# Side-chain swaps in a nanobody against an AIG2-like protein

Our target was a gamma-glutamylcyclotransferase AIG2-like domain-containing protein: MLSLFVYGTLGPNRPNAHILENMGGTWATAYVHSELHAKGWGAALGFPGILLNENASTVQGFVFFSENLAQHWTMLDEFEGEGYVRSPVQATLIETGECINTWIYSLK

Our starting nanobody, numbered sequentially along its chain, was: QWQLVESGGGLVQAGGSLRLSCTASGFEFRRIILGWYRQTAGNEREWVALISYKGYTIYADSVKGRFTISRDNAKNTVYLQMNSLKPEDTAVYYCTALPSLFSYDDSDRYWGQGTPVTVSS

Modelled complex:
Amino acid sequence: MLSLFVYGTLGPNRPNAHILENMGGTWATAYVHSELHAKGWGAALGFPGILLNENASTVQGFVFFSENLAQHWTMLDEFEGEGYVRSPVQATLIETGECINTWIYSLK
Amino acid sequence: QWQLVESGGGLVQAGGSLRLSCTASGFEFRRIILGWYRQTAGNEREWVALISYKGYTIYADSVKGRFTISRDNAKNTVYLQMNSLKPEDTAVYYCTALPSLFSYDDSDRYWGQGTPVTVSS
Repeated sequence: MLSLFVYGTLGPNRPNAHILENMGGTWATAYVHSELHAKGWGAALGFPGILLNENASTVQGFVFFSENLAQHWTMLDEFEGEGYVRSPVQATLIETGECINTWIYSLK
Repeated sequence: QWQLVESGGGLVQAGGSLRLSCTASGFEFRRIILGWYRQTAGNEREWVALISYKGYTIYADSVKGRFTISRDNAKNTVYLQMNSLKPEDTAVYYCTALPSLFSYDDSDRYWGQGTPVTVSS
């Protein structure tokens, strides 16, 4: 089953959650090893986001599972922004401890 | 500093049209995602439309076919053309700017102050 790790506006109960939820799917809480660059954004601040680093501490977020992600990757990639890339990542599901291979939009 | 300024709201009869505008200043406009949300009293803000930096558009089901989002990068302006308006479209409409749909700090999301739209029956 395809999945996507999210932090920020696409997670459940967040302002943009319905964009993913309209595809049909389920959420699980999870974490990834990464650096979070979340100090705001703009001309002086650059872009916020996650930078993958297996040696960094964890960032908590959510994994969205959906059979329909394959049909929507083009739309999602269009909304990732210029400085971001879809990357493979290992996430750990918090409720079960299961490690899964999933996707994330991370800083280049 | 970032500013988003909406305009174009007002009172309109059902079946009518309005065009909302939002002018942005600050960050390089052509590289950002822009959108419109709306809010009725006692409810959370509801997504209406988003437009990517490349011009790809997505809409809430409730407005598809009636509303069109567009951007003019030369004027640093995003528009919402609202046609076939219904009383249910009555709300305060907010412009927003995002670096990515997947940004990791909602406190860094920029909002305008809102423009009220009233659709009378």

Every structure and binding outcome here was predicted from a modelled interface rather than measured.

## CDR3 beside the target's Leu10

The first design put isoleucine in place of Leu101, in the binder's CDR3. With this swap present, the hold on the target was predicted to stay about the same. Isoleucine kept leucine's packing against the target's Leu10, Ile19 and Phe79, plus the backbone hydrogen bond to Phe79. This greasy patch apparently accepted either shape. The starting sequence remained the current lead.

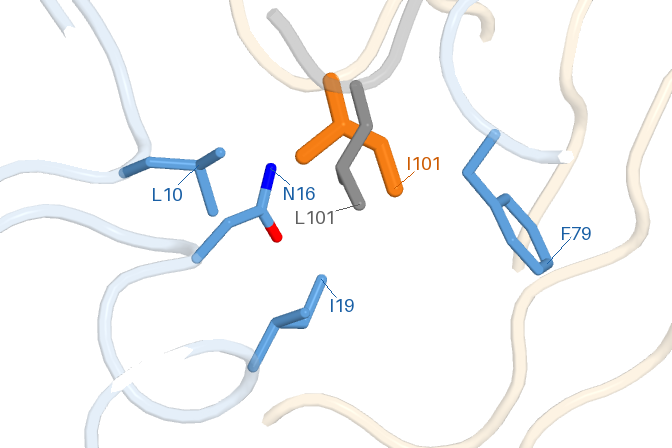
Isoleucine (new, orange) in place of Leu101 (old, gray), with the target's Leu10, Ile19 and Phe79 in blue. Dashes in these pictures mark polar contacts in a single prediction; a bond that most other predictions lack is treated as absent in the text.

## CDR1 and the target's loops

Next came tyrosine in place of Ile32 in CDR1: likely a better binder, and it became the current lead. Isoleucine had rested against the target's Trp41, whereas tyrosine found no lasting partner. Elsewhere, the binder's Arg31, Tyr37 and Phe102 gained packing against the target's Glu82, His18 and Phe79, respectively, so the benefit may have been indirect.

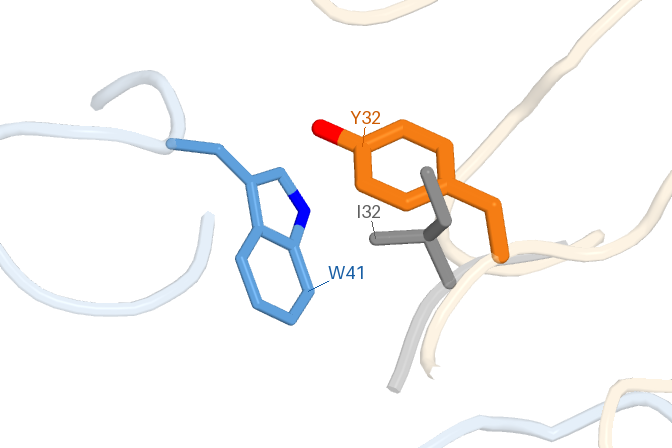
Tyrosine in place of Ile32, with the target's Trp41.

When the binder received valine in place of Arg31 and isoleucine in place of CDR3's Asp106, predicted binding weakened, and both swaps were dropped. Valine lost arginine's salt bridge to the target's Glu82, while isoleucine still touched the target's Pro15. Losing that charge pair was a plausible cause, but two residues had changed and the whole binder had shifted.

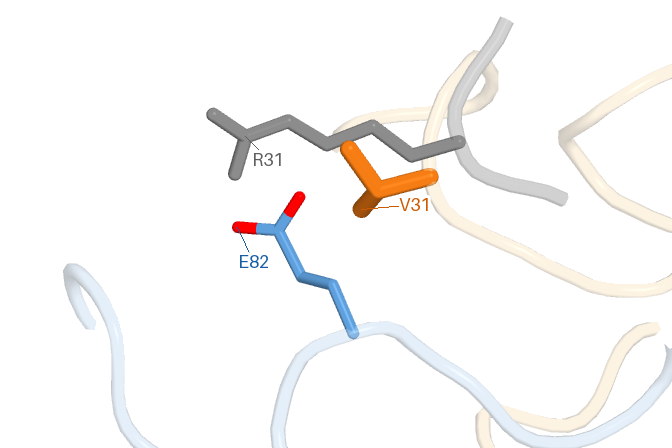
Valine in place of Arg31, with the target's Glu82.

## Along the CDR3 loop

With valine in place of Tyr104 and glutamine in place of Arg109, the binder's hold was expected to tighten, and both swaps joined the current lead. Tyrosine had leaned on the target's Leu36 and Ala38; valine instead met Pro48 and formed a hydrogen bond between its backbone and Thr9's. Glutamine preserved arginine's hydrogen bond to the target's Asn16. The loop may have settled more comfortably, though neither swap could take the credit alone.

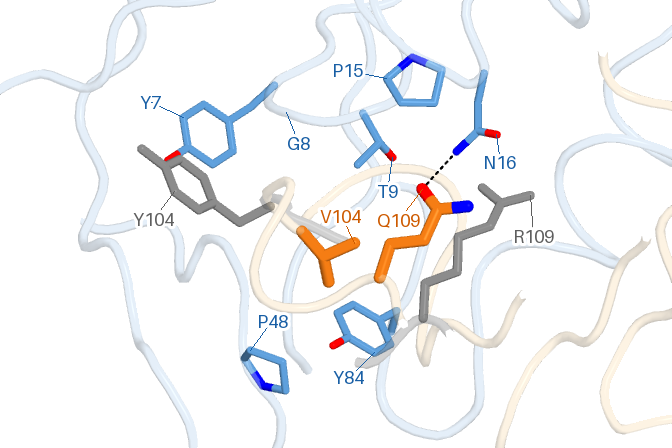
Valine in place of Tyr104 and glutamine in place of Arg109, with the target's Thr9, Asn16 and Pro48.

Methionine in place of the binder's Phe102 made a likely poorer binder than the current lead. It kept contact with the target's Leu10, Leu76 and Tyr105 but lost Leu4, Phe79 and Glu80. A flexible chain seemed to fill this largely hydrophobic pocket less well than a flat ring.

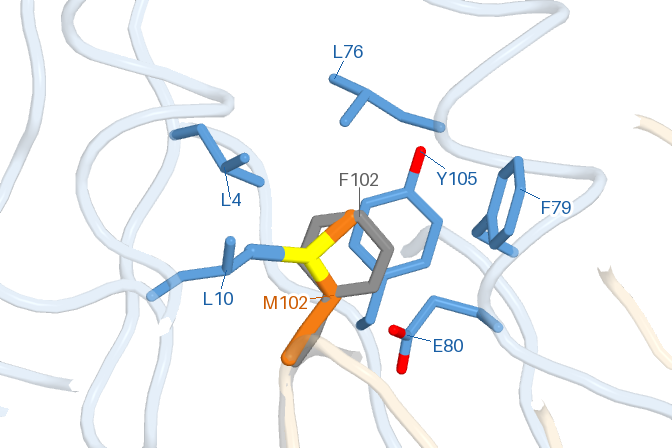
Methionine in place of Phe102, with the target's Leu4, Leu10, Phe79 and Tyr105.

## Around the target's Phe79 and Glu80

When aspartate was introduced in place of Ile33 in CDR1, predicted binding improved, and this design became the current lead. Both residues lay against the target's Phe79, but aspartate also sat near the like-charged Glu80, so its own contacts did not explain the gain. Rearrangement nearby may have helped: the binder's Tyr53 and Lys54 reached the target's Phe47 and Glu82, although the binder's Arg31 gave up its salt bridge.

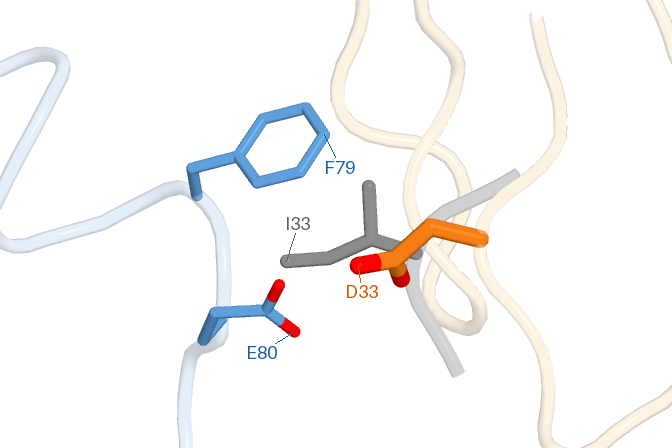
Aspartate in place of Ile33, with the target's Phe79 and Glu80.

With arginine in place of Leu101, the binder's hold was predicted to loosen sharply. Leucine had nestled against the target's Leu10, Phe79 and Glu80, but the new design could not be placed reliably on the target. Presumably a long, charged side chain was unwelcome where leucine and isoleucine had both fitted.

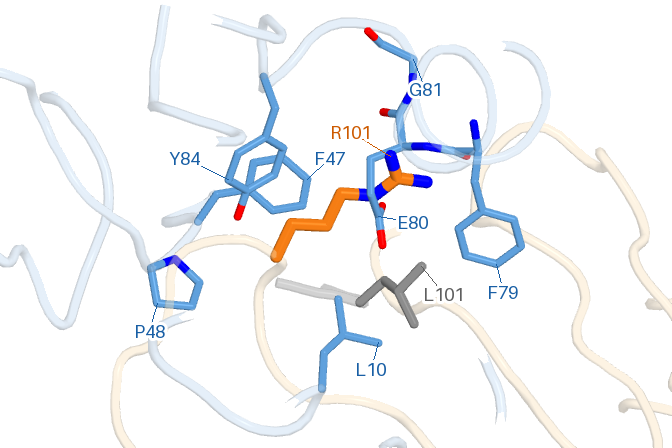
Arginine in place of Leu101, laid onto the earlier design's pose, with the target's Leu10, Phe79 and Glu80.

Then came leucine in place of both Tyr56 in CDR2 and Phe102 in CDR3: likely a far poorer binder than the current lead. Position 56 still touched the target's Met75, Glu78 and Phe79, while position 102 traded the target's Tyr84 for Leu76 and Phe79. Losing aromatic surface may have hurt, but the contacts did not explain so large a drop.

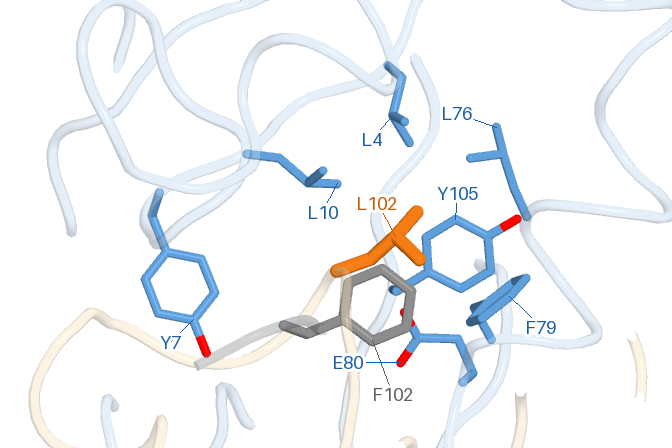
Leucine in place of Phe102, with the target's Leu10, Leu76, Phe79 and Tyr105.

When isoleucine alone went in place of the binder's Tyr56, predicted binding stayed about the same, and the current lead stood. Isoleucine kept the target's Phe79 but let go of Met75 and Glu78. This ring therefore seemed dispensable, which suggested, without proving it, that position 102 had caused the previous design's trouble.

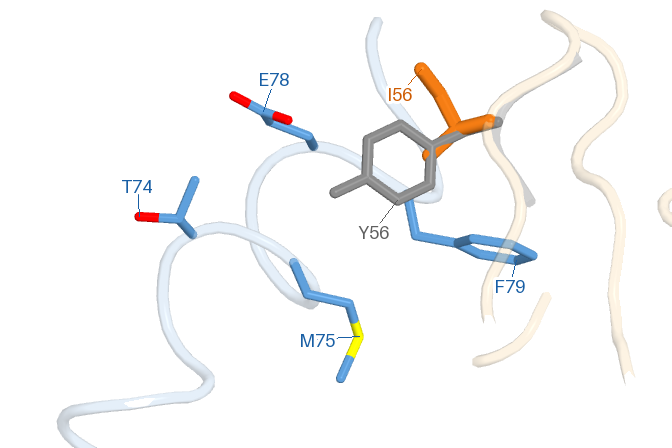
Isoleucine in place of Tyr56, with the target's Met75, Glu78 and Phe79.

## The middle of CDR3 and its surroundings

With glutamine in place of Val104, the binder's hold was expected to loosen. Both side chains met the target's Tyr7 and Leu36, and the backbone hydrogen bond to its Arg14 survived, so these contacts offered no explanation. The binder's neighbouring Ser103 did lose a backbone hydrogen bond to the target's Thr9, perhaps a sign that compact valine supported the loop better.

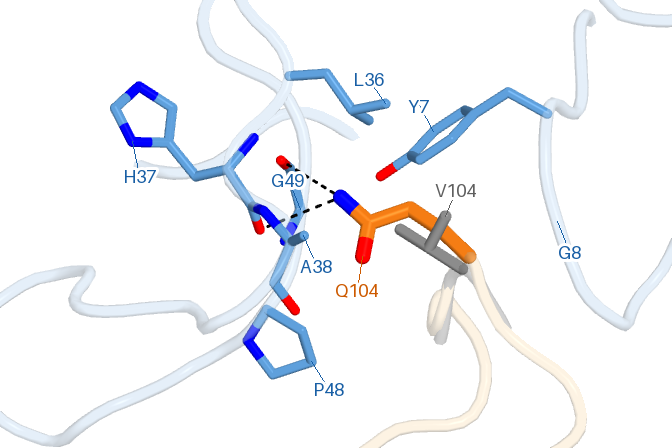
Glutamine in place of Val104, with the target's Tyr7, Leu36 and Pro48.

Leucine in place of Asp33, together with tyrosine in place of Phe102, gave a likely much poorer binder than the current lead. Leucine stayed against the target's Phe79. Tyrosine gained hydrogen bonds to the target's backbone at Tyr7 and Leu76 but lost Tyr84, and the binder moved. The pocket may have had little room for a hydroxyl, though removing Asp33 could also have mattered.

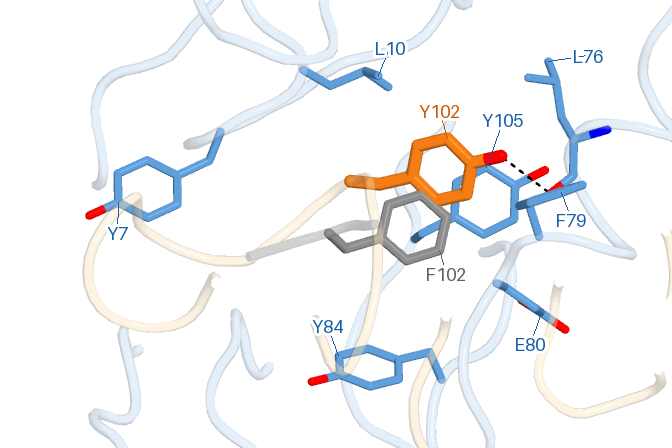
Tyrosine in place of Phe102, with the target's Tyr7, Leu76 and Tyr84.

When the binder took tyrosine in place of Asp33 and valine in place of Phe102, computed binding weakened greatly. Position 33 again touched the target's Phe79, while valine kept the target's Leu10, Glu80 and Tyr105 but lost Tyr84. Valine may have underfilled the pocket. As in the preceding design, the binder's Tyr53 and Lys54 also lost the packing that had arrived with Asp33.

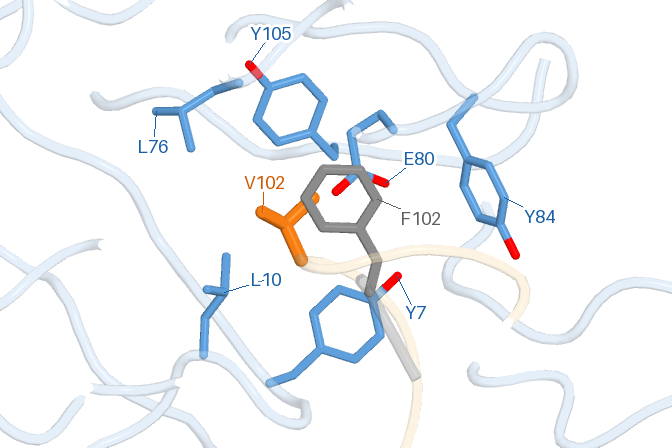
Valine in place of Phe102, with the target's Leu10, Glu80, Tyr84 and Tyr105.

With tyrosine in place of Ser100, the binder's grip was predicted to slacken severely. Serine had tucked against the target's Pro48 and Tyr84, hydrogen bonding to the latter. Tyrosine exchanged those contacts for packing on the target's Glu80 and a backbone hydrogen bond to Thr9. The ring was probably too bulky for serine's niche.

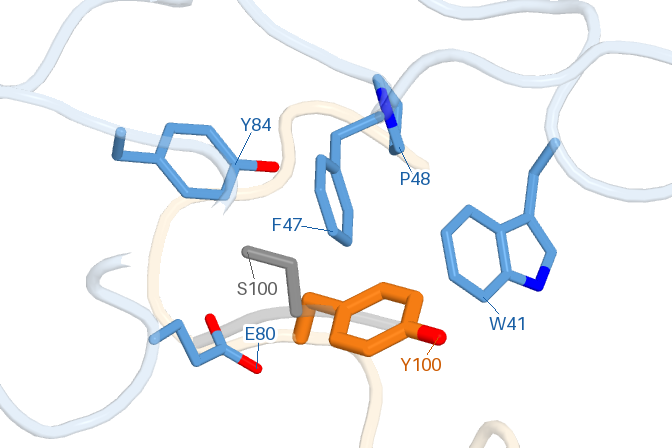
Tyrosine in place of Ser100, with the target's Pro48, Glu80 and Tyr84.

Next, glutamate in place of Ser100: likely a far poorer binder than the current lead. It kept a hydrogen bond to the target's Tyr84, but lost Pro48 and brought negative charge close to Glu80. Repulsion may have contributed, although greater size was what both replacements for serine shared.

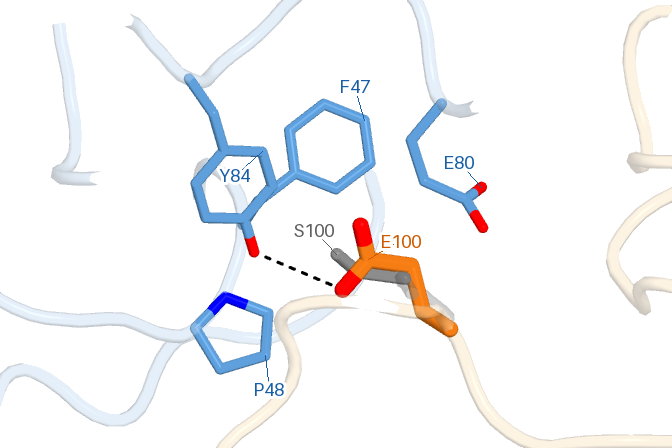
Glutamate in place of Ser100, with the target's Pro48, Glu80 and Tyr84.

When phenylalanine went in place of CDR2's Ser52 and arginine in place of CDR3's Phe102, predicted binding fell steeply. Serine had touched the target's Phe79 and hydrogen bonded to its backbone, while Phe102 had occupied its pocket. No trustworthy arrangement of the new complex emerged, so crowding at 52 and buried charge at 102 remained conjectures.

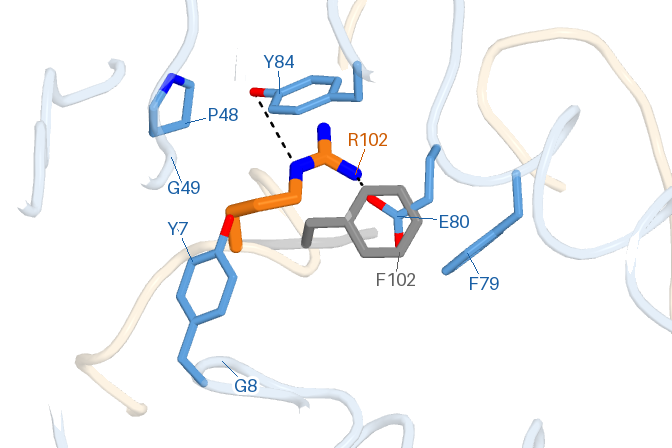
Arginine in place of Phe102, with the target's Tyr7, Phe79, Glu80 and Tyr84.

## Beside the target's Arg14

With serine in place of Asp106, the binder's hold was expected to change little, and the current lead was kept. Serine still touched the target's Pro15 but lost the salt bridge to Arg14. That bridge may have contributed little, or new contacts from the binder's Leu101 to the target's Thr9 and Asn16 may have compensated.

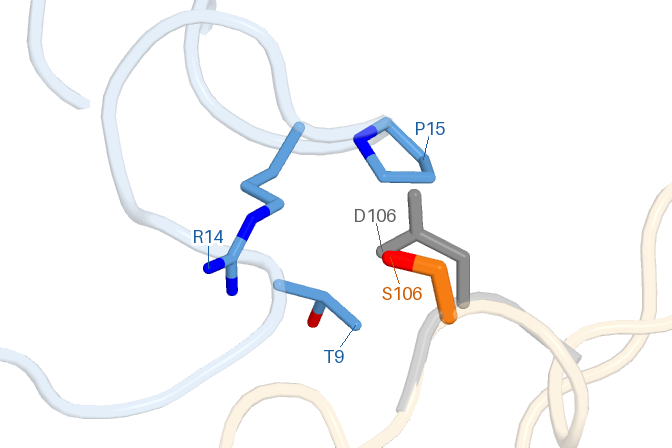
Serine in place of Asp106, with the target's Thr9, Arg14 and Pro15.

## The whole interface

The best design overall carried Tyr32, Asp33, Val104 and Gln109, and was predicted to bind far better than the start, with a confidently modelled interface.

Its sequence was: QWQLVESGGGLVQAGGSLRLSCTASGFEFRRYDLGWYRQTAGNEREWVALISYKGYTIYADSVKGRFTISRDNAKNTVYLQMNSLKPEDTAVYYCTALPSLFSVDDSDQYWGQGTPVTVSS

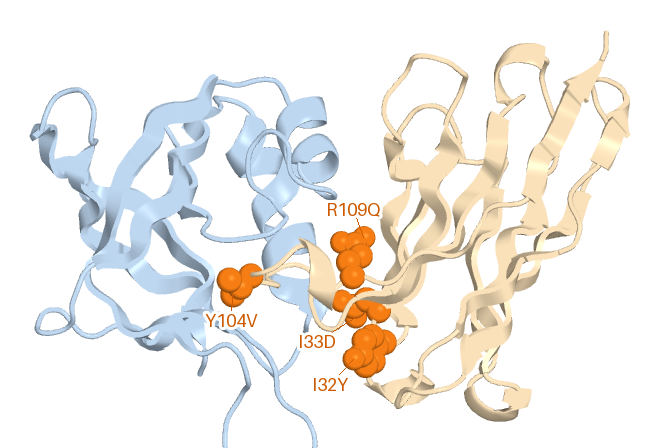
The final complex, with the target pale blue, the binder pale orange and the changed side chains as orange spheres.

So what did this target want? The predictions favored a closely fitted CDR3: a small serine at 100 against the target's Pro48 and Tyr84, leucine or isoleucine at 101 against its Leu10 and Phe79, phenylalanine at 102 beside its Leu10 and Tyr105, and compact valine at 104. The binder's Asp33, Leu50, Ser52, Tyr56 and Ile58 gathered around the target's Phe79, while the binder's Lys54 paired with the target's Glu82.

They also favored tyrosine at binder position 32 and aspartate at 33, perhaps indirectly, and tolerated isoleucine at 56 and serine at 106. They argued against larger residues at 100, arginine at 101, glutamine at 104 and giving up Phe102, although only the methionine swap tested that last position alone.